# Side chains at the interface of a minibinder and a HIT family protein

The starting design is an 88-residue minibinder that lays one β-strand alongside a strand of its target, a HIT family protein from Priestia megaterium. All structures and outcomes here are computed, and none has been tested experimentally.

Target sequence: MNNCIICNKHIKDNSYNAYENEYIVVSHGPLTSKVKGYFYIEFKRHIESWMELTERELKEYVNMLRSLEEFLTHEIQAERIYTVTISEAVRHLHIHIIPRVKDSQLRGVDLIKQATQQLDLVAANITDKEVIDLVESFKSYIKQKQNKLWGEHK

Starting design: GRLMKKAEKLAKRLKEEFGDDREVEIKRYPFEDGDEVIAVRHFFDDEGRNARVLLIEGMPNLFVLDANLSEERLAELVDLLDDFIDEL

Computed backbone of the complex, before any changes:
Amino acid sequence: MNNCIICNKHIKDNSYNAYENEYIVVSHGPLTSKVKGYFYIEFKRHIESWMELTERELKEYVNMLRSLEEFLTHEIQAERIYTVTISEAVRHLHIHIIPRVKDSQLRGVDLIKQATQQLDLVAANITDKEVIDLVESFKSYIKQKQNKLWGEHK
Amino acid sequence: GRLMKKAEKLAKRLKEEFGDDREVEIKRYPFEDGDEVIAVRHFFDDEGRNARVLLIEGMPNLFVLDANLSEERLAELVDLLDDFIDEL
Repeated sequence: MNNCIICNKHIKDNSYNAYENEYIVVSHGPLTSKVKGYFYIEFKRHIESWMELTERELKEYVNMLRSLEEFLTHEIQAERIYTVTISEAVRHLHIHIIPRVKDSQLRGVDLIKQATQQLDLVAANITDKEVIDLVESFKSYIKQKQNKLWGEHK
Repeated sequence: GRLMKKAEKLAKRLKEEFGDDREVEIKRYPFEDGDEVIAVRHFFDDEGRNARVLLIEGMPNLFVLDANLSEERLAELVDLLDDFIDEL
């Protein structure tokens, strides 16, 4: 077991885990983010910088970004998706996917800081049920999308 | 194509906002299936502060930002990207 908190985290099962394959784990963020639809992508390999990605890992990331944008746009009416990697104390690359929905009072850096819990500007909480329902909807969406991409319509 | 034209517009906008004497790099990442990503990278100083914006075909309402910047510079860049996408 290595000394990376994120590598060790991938050993644990989590109800907010929305997708996992050989390369990546996709999870909804914690309730304390107060942003429904805030997801993050983490690579299973210990990667500390963008330059370390293989072509396969870059392709997996791009495919997942497309899936998340489509899902969030349809499911929660996201008008903008902020996708950011920020310099971090934990040296394991992970990507924050933060939706700005139609009626949001926050945008830009304020929303990014809210989602990543650097600020607390939102009064309303999100619930465990709301997050689990969204995660389950995404699991269904991604499963159906992957079946369609393999192309056999019976 | 269209993605490269968008990358060139973004590069021009970055130079206008953050200074035309700073380097902007455009790099294509083609995949075997014909898909591609284009990275637009702006260098903010000689000490390695930079940001990379990934442009992905078919994703008009998302920008992908990979940045190592001060809090103030990040806020300026995010505002610029929001405006850039709104103007498309």

The backbones of binder Asn61, Phe63 and Leu65 pair with target Ile81, Thr83 and Thr85. The binder's sheet also covers target Trp50, Leu58 and Val62, while its second helix brings acidic side chains to target Arg80, Arg100, Arg107 and Lys113. Each design below modifies the best design so far.

## 1. Phe63→Tyr and Asp82→Leu

Binder Phe63 rests against target Arg80 and Tyr82, and binder Asp82 forms salt bridges with target Arg80, Arg100 and Arg107. The calculation strongly disfavors this pair of substitutions. No reliable complex emerges. Leucine cannot balance the arginines' charge, a plausible cause, though the tyrosine may contribute.

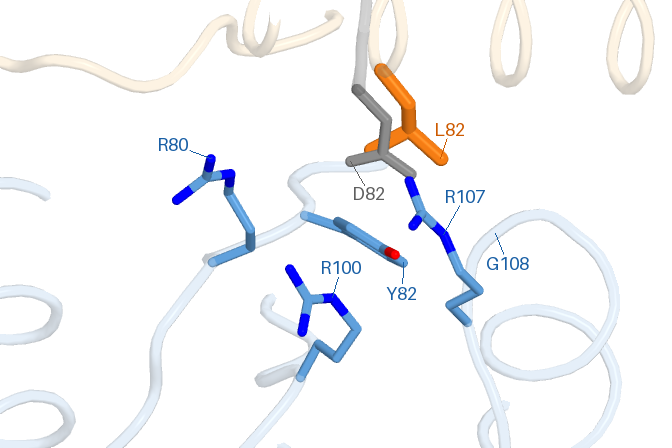
Asp82→Leu, old side chain gray and new orange, with target Arg80, Tyr82, Arg100 and Arg107 in blue. Only one of the repeated predictions is pictured each time, with dashes for its possible hydrogen bonds; the text counts only contacts that most of the models share.

## 2. Asp82→Glu

Besides bridging those arginines, binder Asp82 hydrogen-bonds to target Tyr82. Lengthening it is neither favored nor disfavored, so the starting design stays. Glutamate loses target Arg80 but keeps Tyr82, Arg100 and Arg107, suggesting that charge matters more here than exact length.

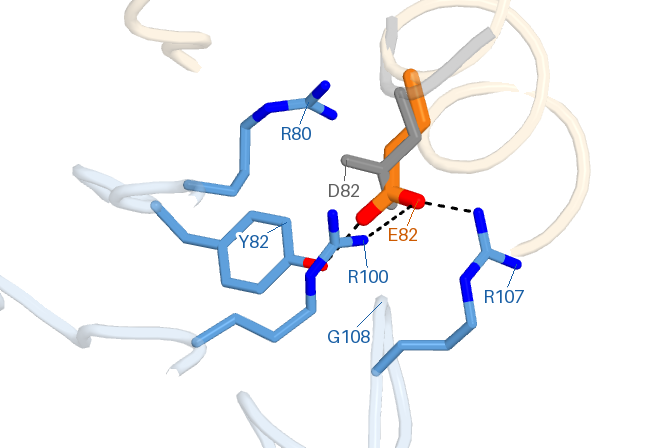
Asp82→Glu among target Arg80, Tyr82, Arg100 and Arg107.

## 3. Pro60→Lys

Binder Pro60, in the loop before the pairing strand, only grazes target Glu69. Lysine is favored, giving a new best design so far. Its backbone now hydrogen-bonds to Glu69. Proline has no amide hydrogen to donate, so the gain may owe more to the backbone than to lysine's charge.

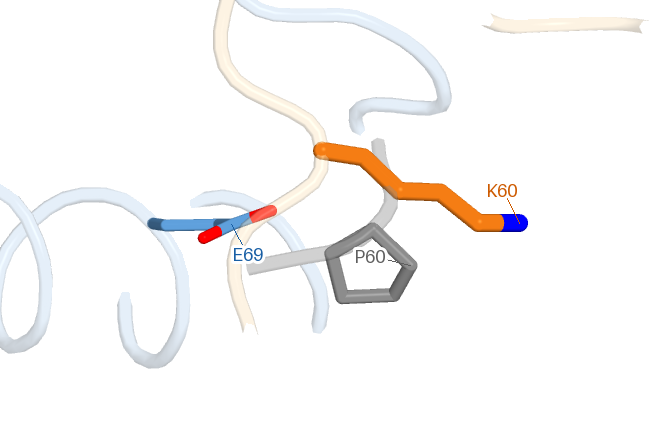
Pro60→Lys beside target Glu69.

## 4. Tyr29→Phe

On the binder's first strand, Tyr29 lies against target Trp50 and Leu58. The calculation is indifferent to removing its hydroxyl, and tyrosine stays. Phenylalanine retains the Leu58 contact, so the ring probably does most of the work.

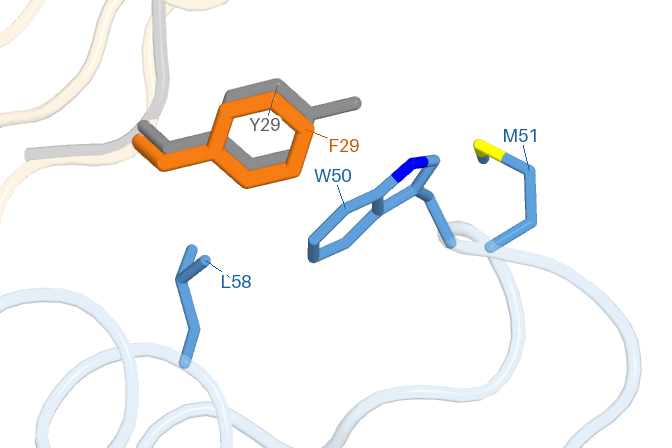
Tyr29→Phe near target Trp50, Met51 and Leu58.

## 5. Leu62→Lys and Glu71→Ala

Binder Leu62 currently shares a backbone hydrogen bond with target Thr83, while binder Glu71 forms a salt bridge with target Lys113. This design is heavily disfavored. Its placement on the target is uncertain. A long, charged side chain may fit poorly on the pairing strand, but the removal of the salt bridge cannot be judged separately.

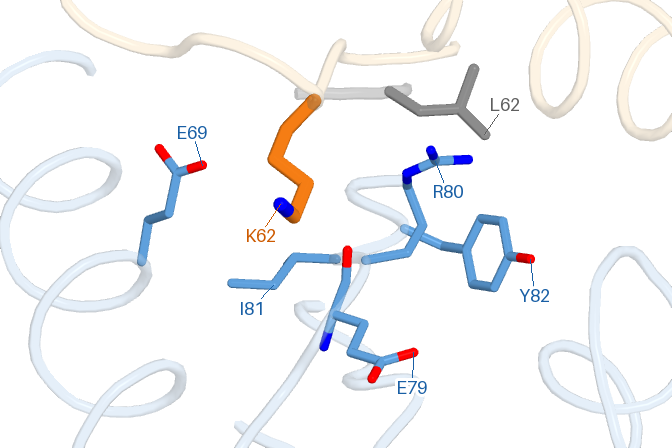
Leu62→Lys overlaid on the earlier complex, with target Glu69, Arg80 and Ile81.

## 6. Glu71→Gln

Here only Glu71, the binder's helical partner for target Lys113, changes. The calculation shows no real preference, and glutamate is retained. Neutral glutamine merely brushes target Lys113 and Gln118, which suggests that this salt bridge is dispensable.

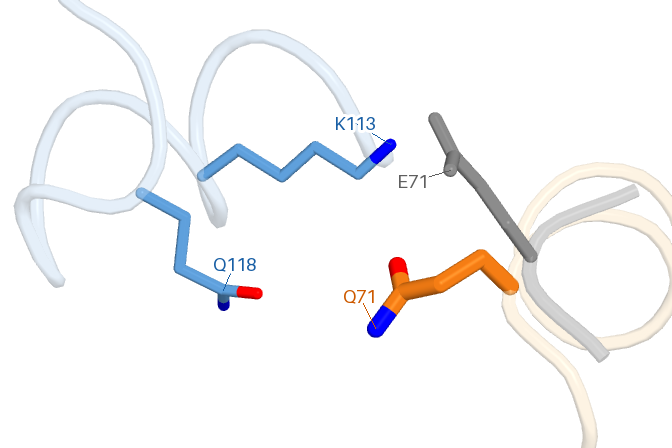
Glu71→Gln with target Lys113 and Gln118.

## 7. Glu57→Ser and Leu77→Val

Binder Glu57, in a loop, hydrogen-bonds through its backbone to target Arg66; Leu77, in the binder's second helix, has no lasting contact with the target. The pair is favored, and both substitutions are carried forward. Serine keeps the backbone bond, and valine remains out of contact. Elsewhere, binder Leu62 meets target Leu65, and binder Asp82 gains a backbone hydrogen bond with target Arg80. A small adjustment in seating may be responsible, but neither substitution's own contacts explain the gain.

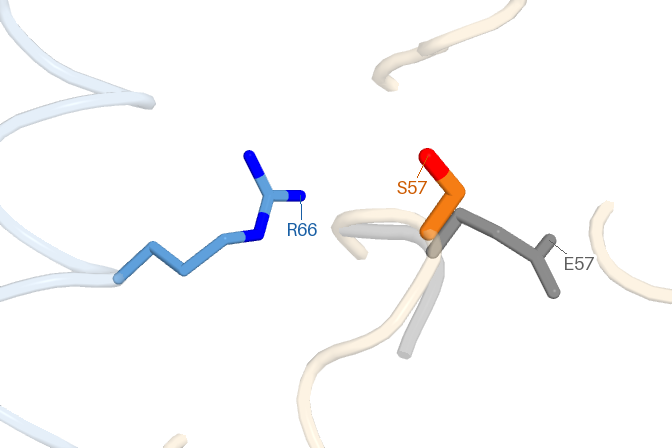
Glu57→Ser next to target Arg66.

## 8. Asn61→Trp and Asp66→Leu

Binder Asn61 makes backbone hydrogen bonds to target Glu69 and Ile81 and touches Glu79. Binder Asp66 hydrogen-bonds to target Trp50 and touches Thr85. Together the substitutions are strongly disfavored, leaving no dependable model of the complex. Tryptophan may crowd the entrance to the strand, and leucine's side chain cannot hydrogen-bond; either could matter.

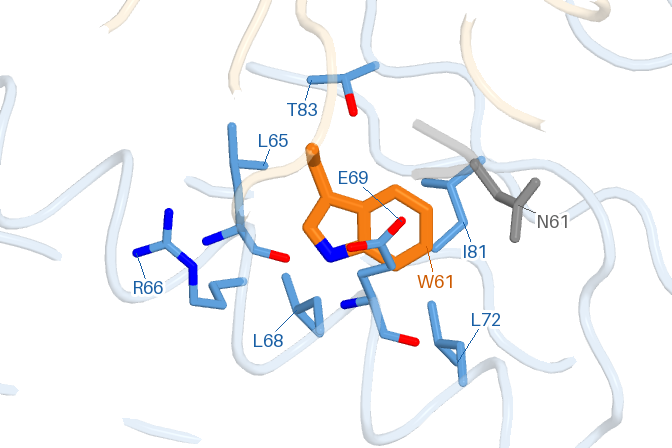
Asn61→Trp overlaid on the earlier complex, with target Leu65, Glu69, Leu72 and Ile81.

## 9. Phe31→Val and Met59→Arg

Both binder residues lean on a target helix: Phe31 on its Glu55, Leu58 and Lys59, and Met59 on its Leu65, Arg66 and Glu69. The calculation disfavors the design by a wide margin and cannot place it reliably. Valine probably covers less of the helix, and arginine may repel target Arg66, but their effects are not separable.

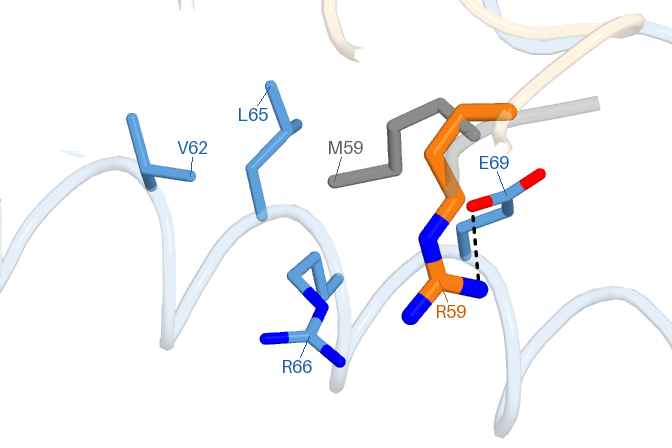
Met59→Arg with target Val62, Leu65, Arg66 and Glu69.

## 10. Arg49→Pro and Asn61→Thr

Binder Arg49 sits in a loop without a regular target partner, whereas binder Asn61 engages target Glu69, Glu79 and Ile81. This combination is strongly disfavored. Threonine only skims target Leu65, Ile81 and Thr83, and neighboring binder Leu62 and Phe63 lose packing. A β-branched residue may distort this turn, though proline could also strain its own loop.

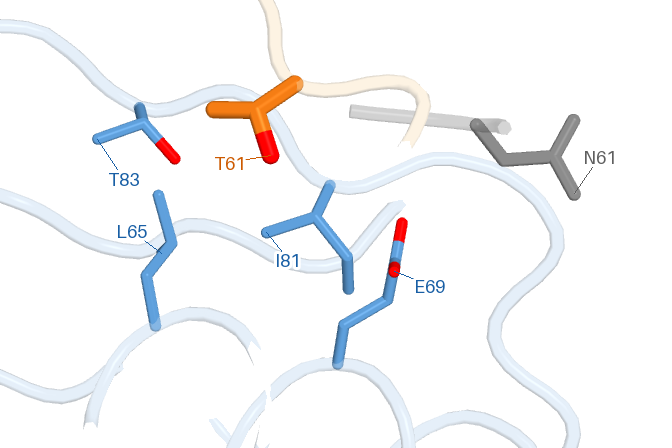
Asn61→Thr, with the earlier binder overlaid on the new complex, near target Leu65, Glu69, Ile81 and Thr83.

## 11. Phe63→Asp

Binder Phe63 pairs its backbone with target Ile81 and Thr83 and sets its ring against Arg80 and Tyr82. The single substitution is sharply disfavored. Aspartate keeps only a faint contact with target Thr83, and binder Lys60 and Asn61 lose backbone bonds to the target. The ring likely steadies the strand pairing in a way that a small acid cannot, even near an arginine.

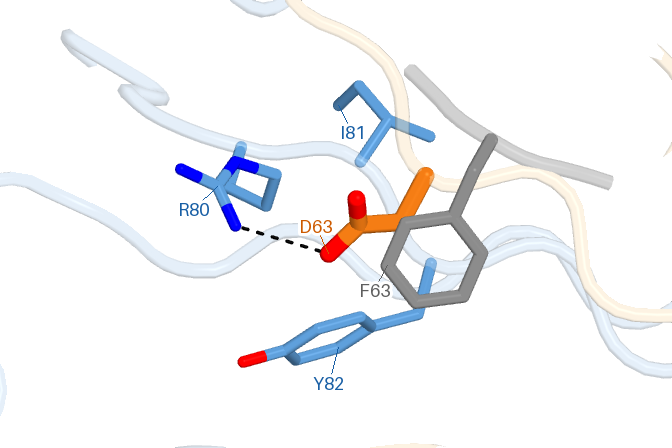
Phe63→Asp against target Arg80, Ile81 and Tyr82.

## 12. Arg52→Lys and Asn61→Thr

Binder Arg52 lightly touches target Trp50 and Met51, and binder Asn61 meets target Glu69, Glu79 and Ile81. The calculation strongly disfavors the pair. Lysine settles against Trp50, while threonine keeps only the backbone bond to Ile81, and binder Lys60 loses its bond to Glu69. Since threonine fares badly with two different partners, it is the likelier cause.

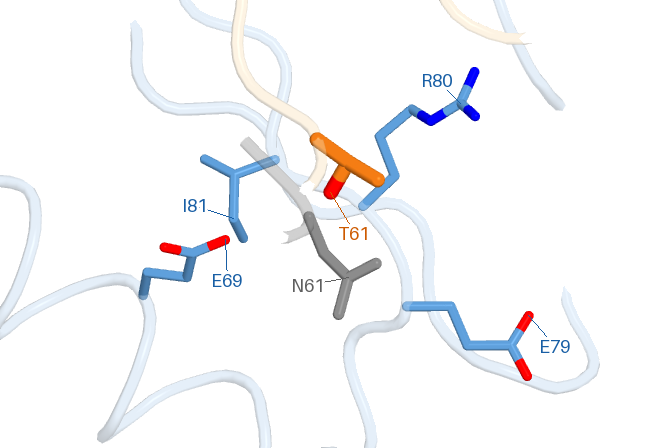
Asn61→Thr with target Glu69, Glu79, Arg80 and Ile81.

## 13. Asp20→Glu and Leu62→Ser

Binder Asp20 is a loop residue with no persistent target contact; binder Leu62 nestles against target Leu65, Glu69 and Ile81. Favored by the calculation, this becomes the best design so far. Glu20 stays out of contact, while Ser62 hydrogen-bonds to target Glu69 through both backbone and side chain and still touches Ile81. Binder Asn61 gains hydrogen bonds to target Thr73 and the backbone of Ala78. The small polar serine plausibly lets the loop sit closer, although it is not tested alone.

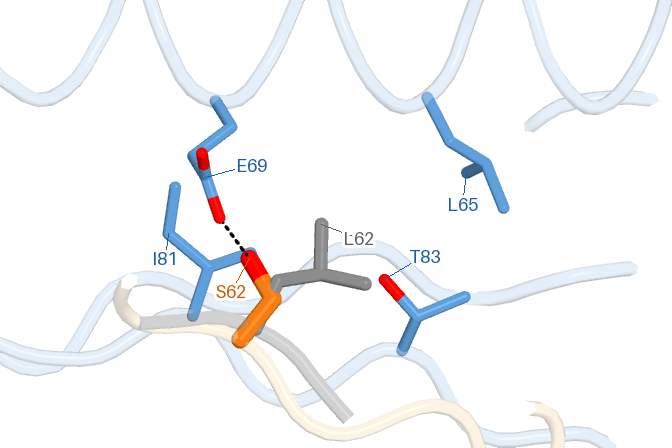
Leu62→Ser among target Leu65, Glu69, Ile81 and Thr83.

## 14. Pro30→Asn and Ser62→Tyr

Binder Pro30 just reaches target Glu55, and binder Ser62 bonds to target Glu69. Replacing them is heavily disfavored. Asn30 finds no stable partner. Tyr62 lies against target Leu65, Ile81 and Thr83 but lacks the Glu69 bonds, and binder Asn61 loses target Thr73. Tyrosine's bulk may displace the loop, though binder Phe31, next to the other substitution, also loses target Glu55.

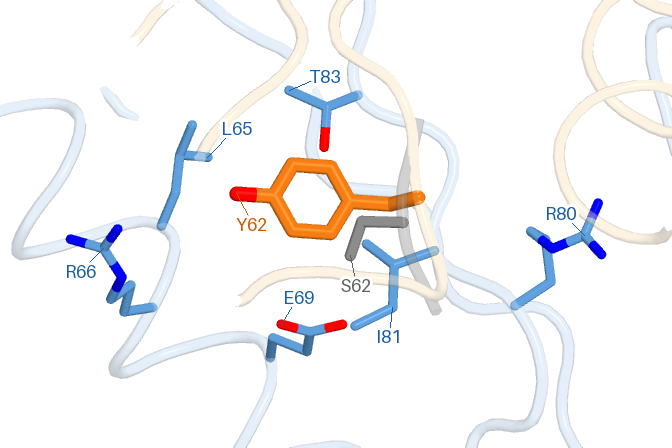
Ser62→Tyr with target Leu65, Glu69, Ile81 and Thr83.

## 15. Asn61→Ser and Asn68→Asp

Binder Asn61 now hydrogen-bonds with target Glu69, Thr73, Ala78, Glu79 and Ile81, while binder Asn68 has no consistent target contact. The calculation strongly disfavors this design and yields no trustworthy arrangement. Serine is probably too short to reproduce asparagine's network, although the added charge at position 68 may contribute.

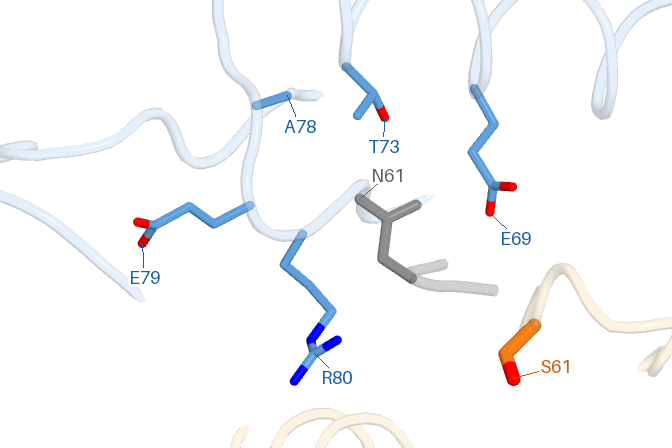
Asn61→Ser overlaid on the earlier complex, with target Glu69, Thr73, Ala78 and Glu79.

## What the target asks of a binder

Design 13 is the best overall, and the calculation strongly favors it over the start. It carries Asp20→Glu, Glu57→Ser, Pro60→Lys, Leu62→Ser and Leu77→Val.

Final design: GRLMKKAEKLAKRLKEEFGEDREVEIKRYPFEDGDEVIAVRHFFDDEGRNARVLLISGMKNSFVLDANLSEERLAEVVDLLDDFIDEL

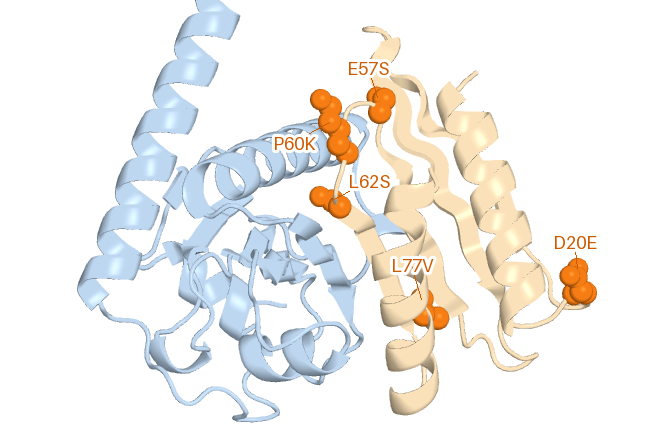
The final complex, target pale blue and binder pale orange, with side chains that differ from the start as orange spheres.

The predictions favor a binder strand paired with target Ile81 through Thr85, entered from a loop that offers hydrogen bonds to target Glu69. On the binder, that suggests a free backbone amide at 60, asparagine at 61, a small polar residue at 62 and phenylalanine at 63. The favored designs also keep hydrophobic Phe31 and Met59 against the target helix and an acid at 82 facing the target's arginines. The hydroxyl of binder Tyr29 and the charge of binder Glu71 appear optional.

The clearest thing to avoid is aspartate in place of binder Phe63, and proline at 60 is less favored than lysine. The predictions also disfavor designs that replace Asn61, put lysine or tyrosine at 62, remove the acid at 82, or shrink Phe31 while charging position 59, although these cautions rest on paired substitutions.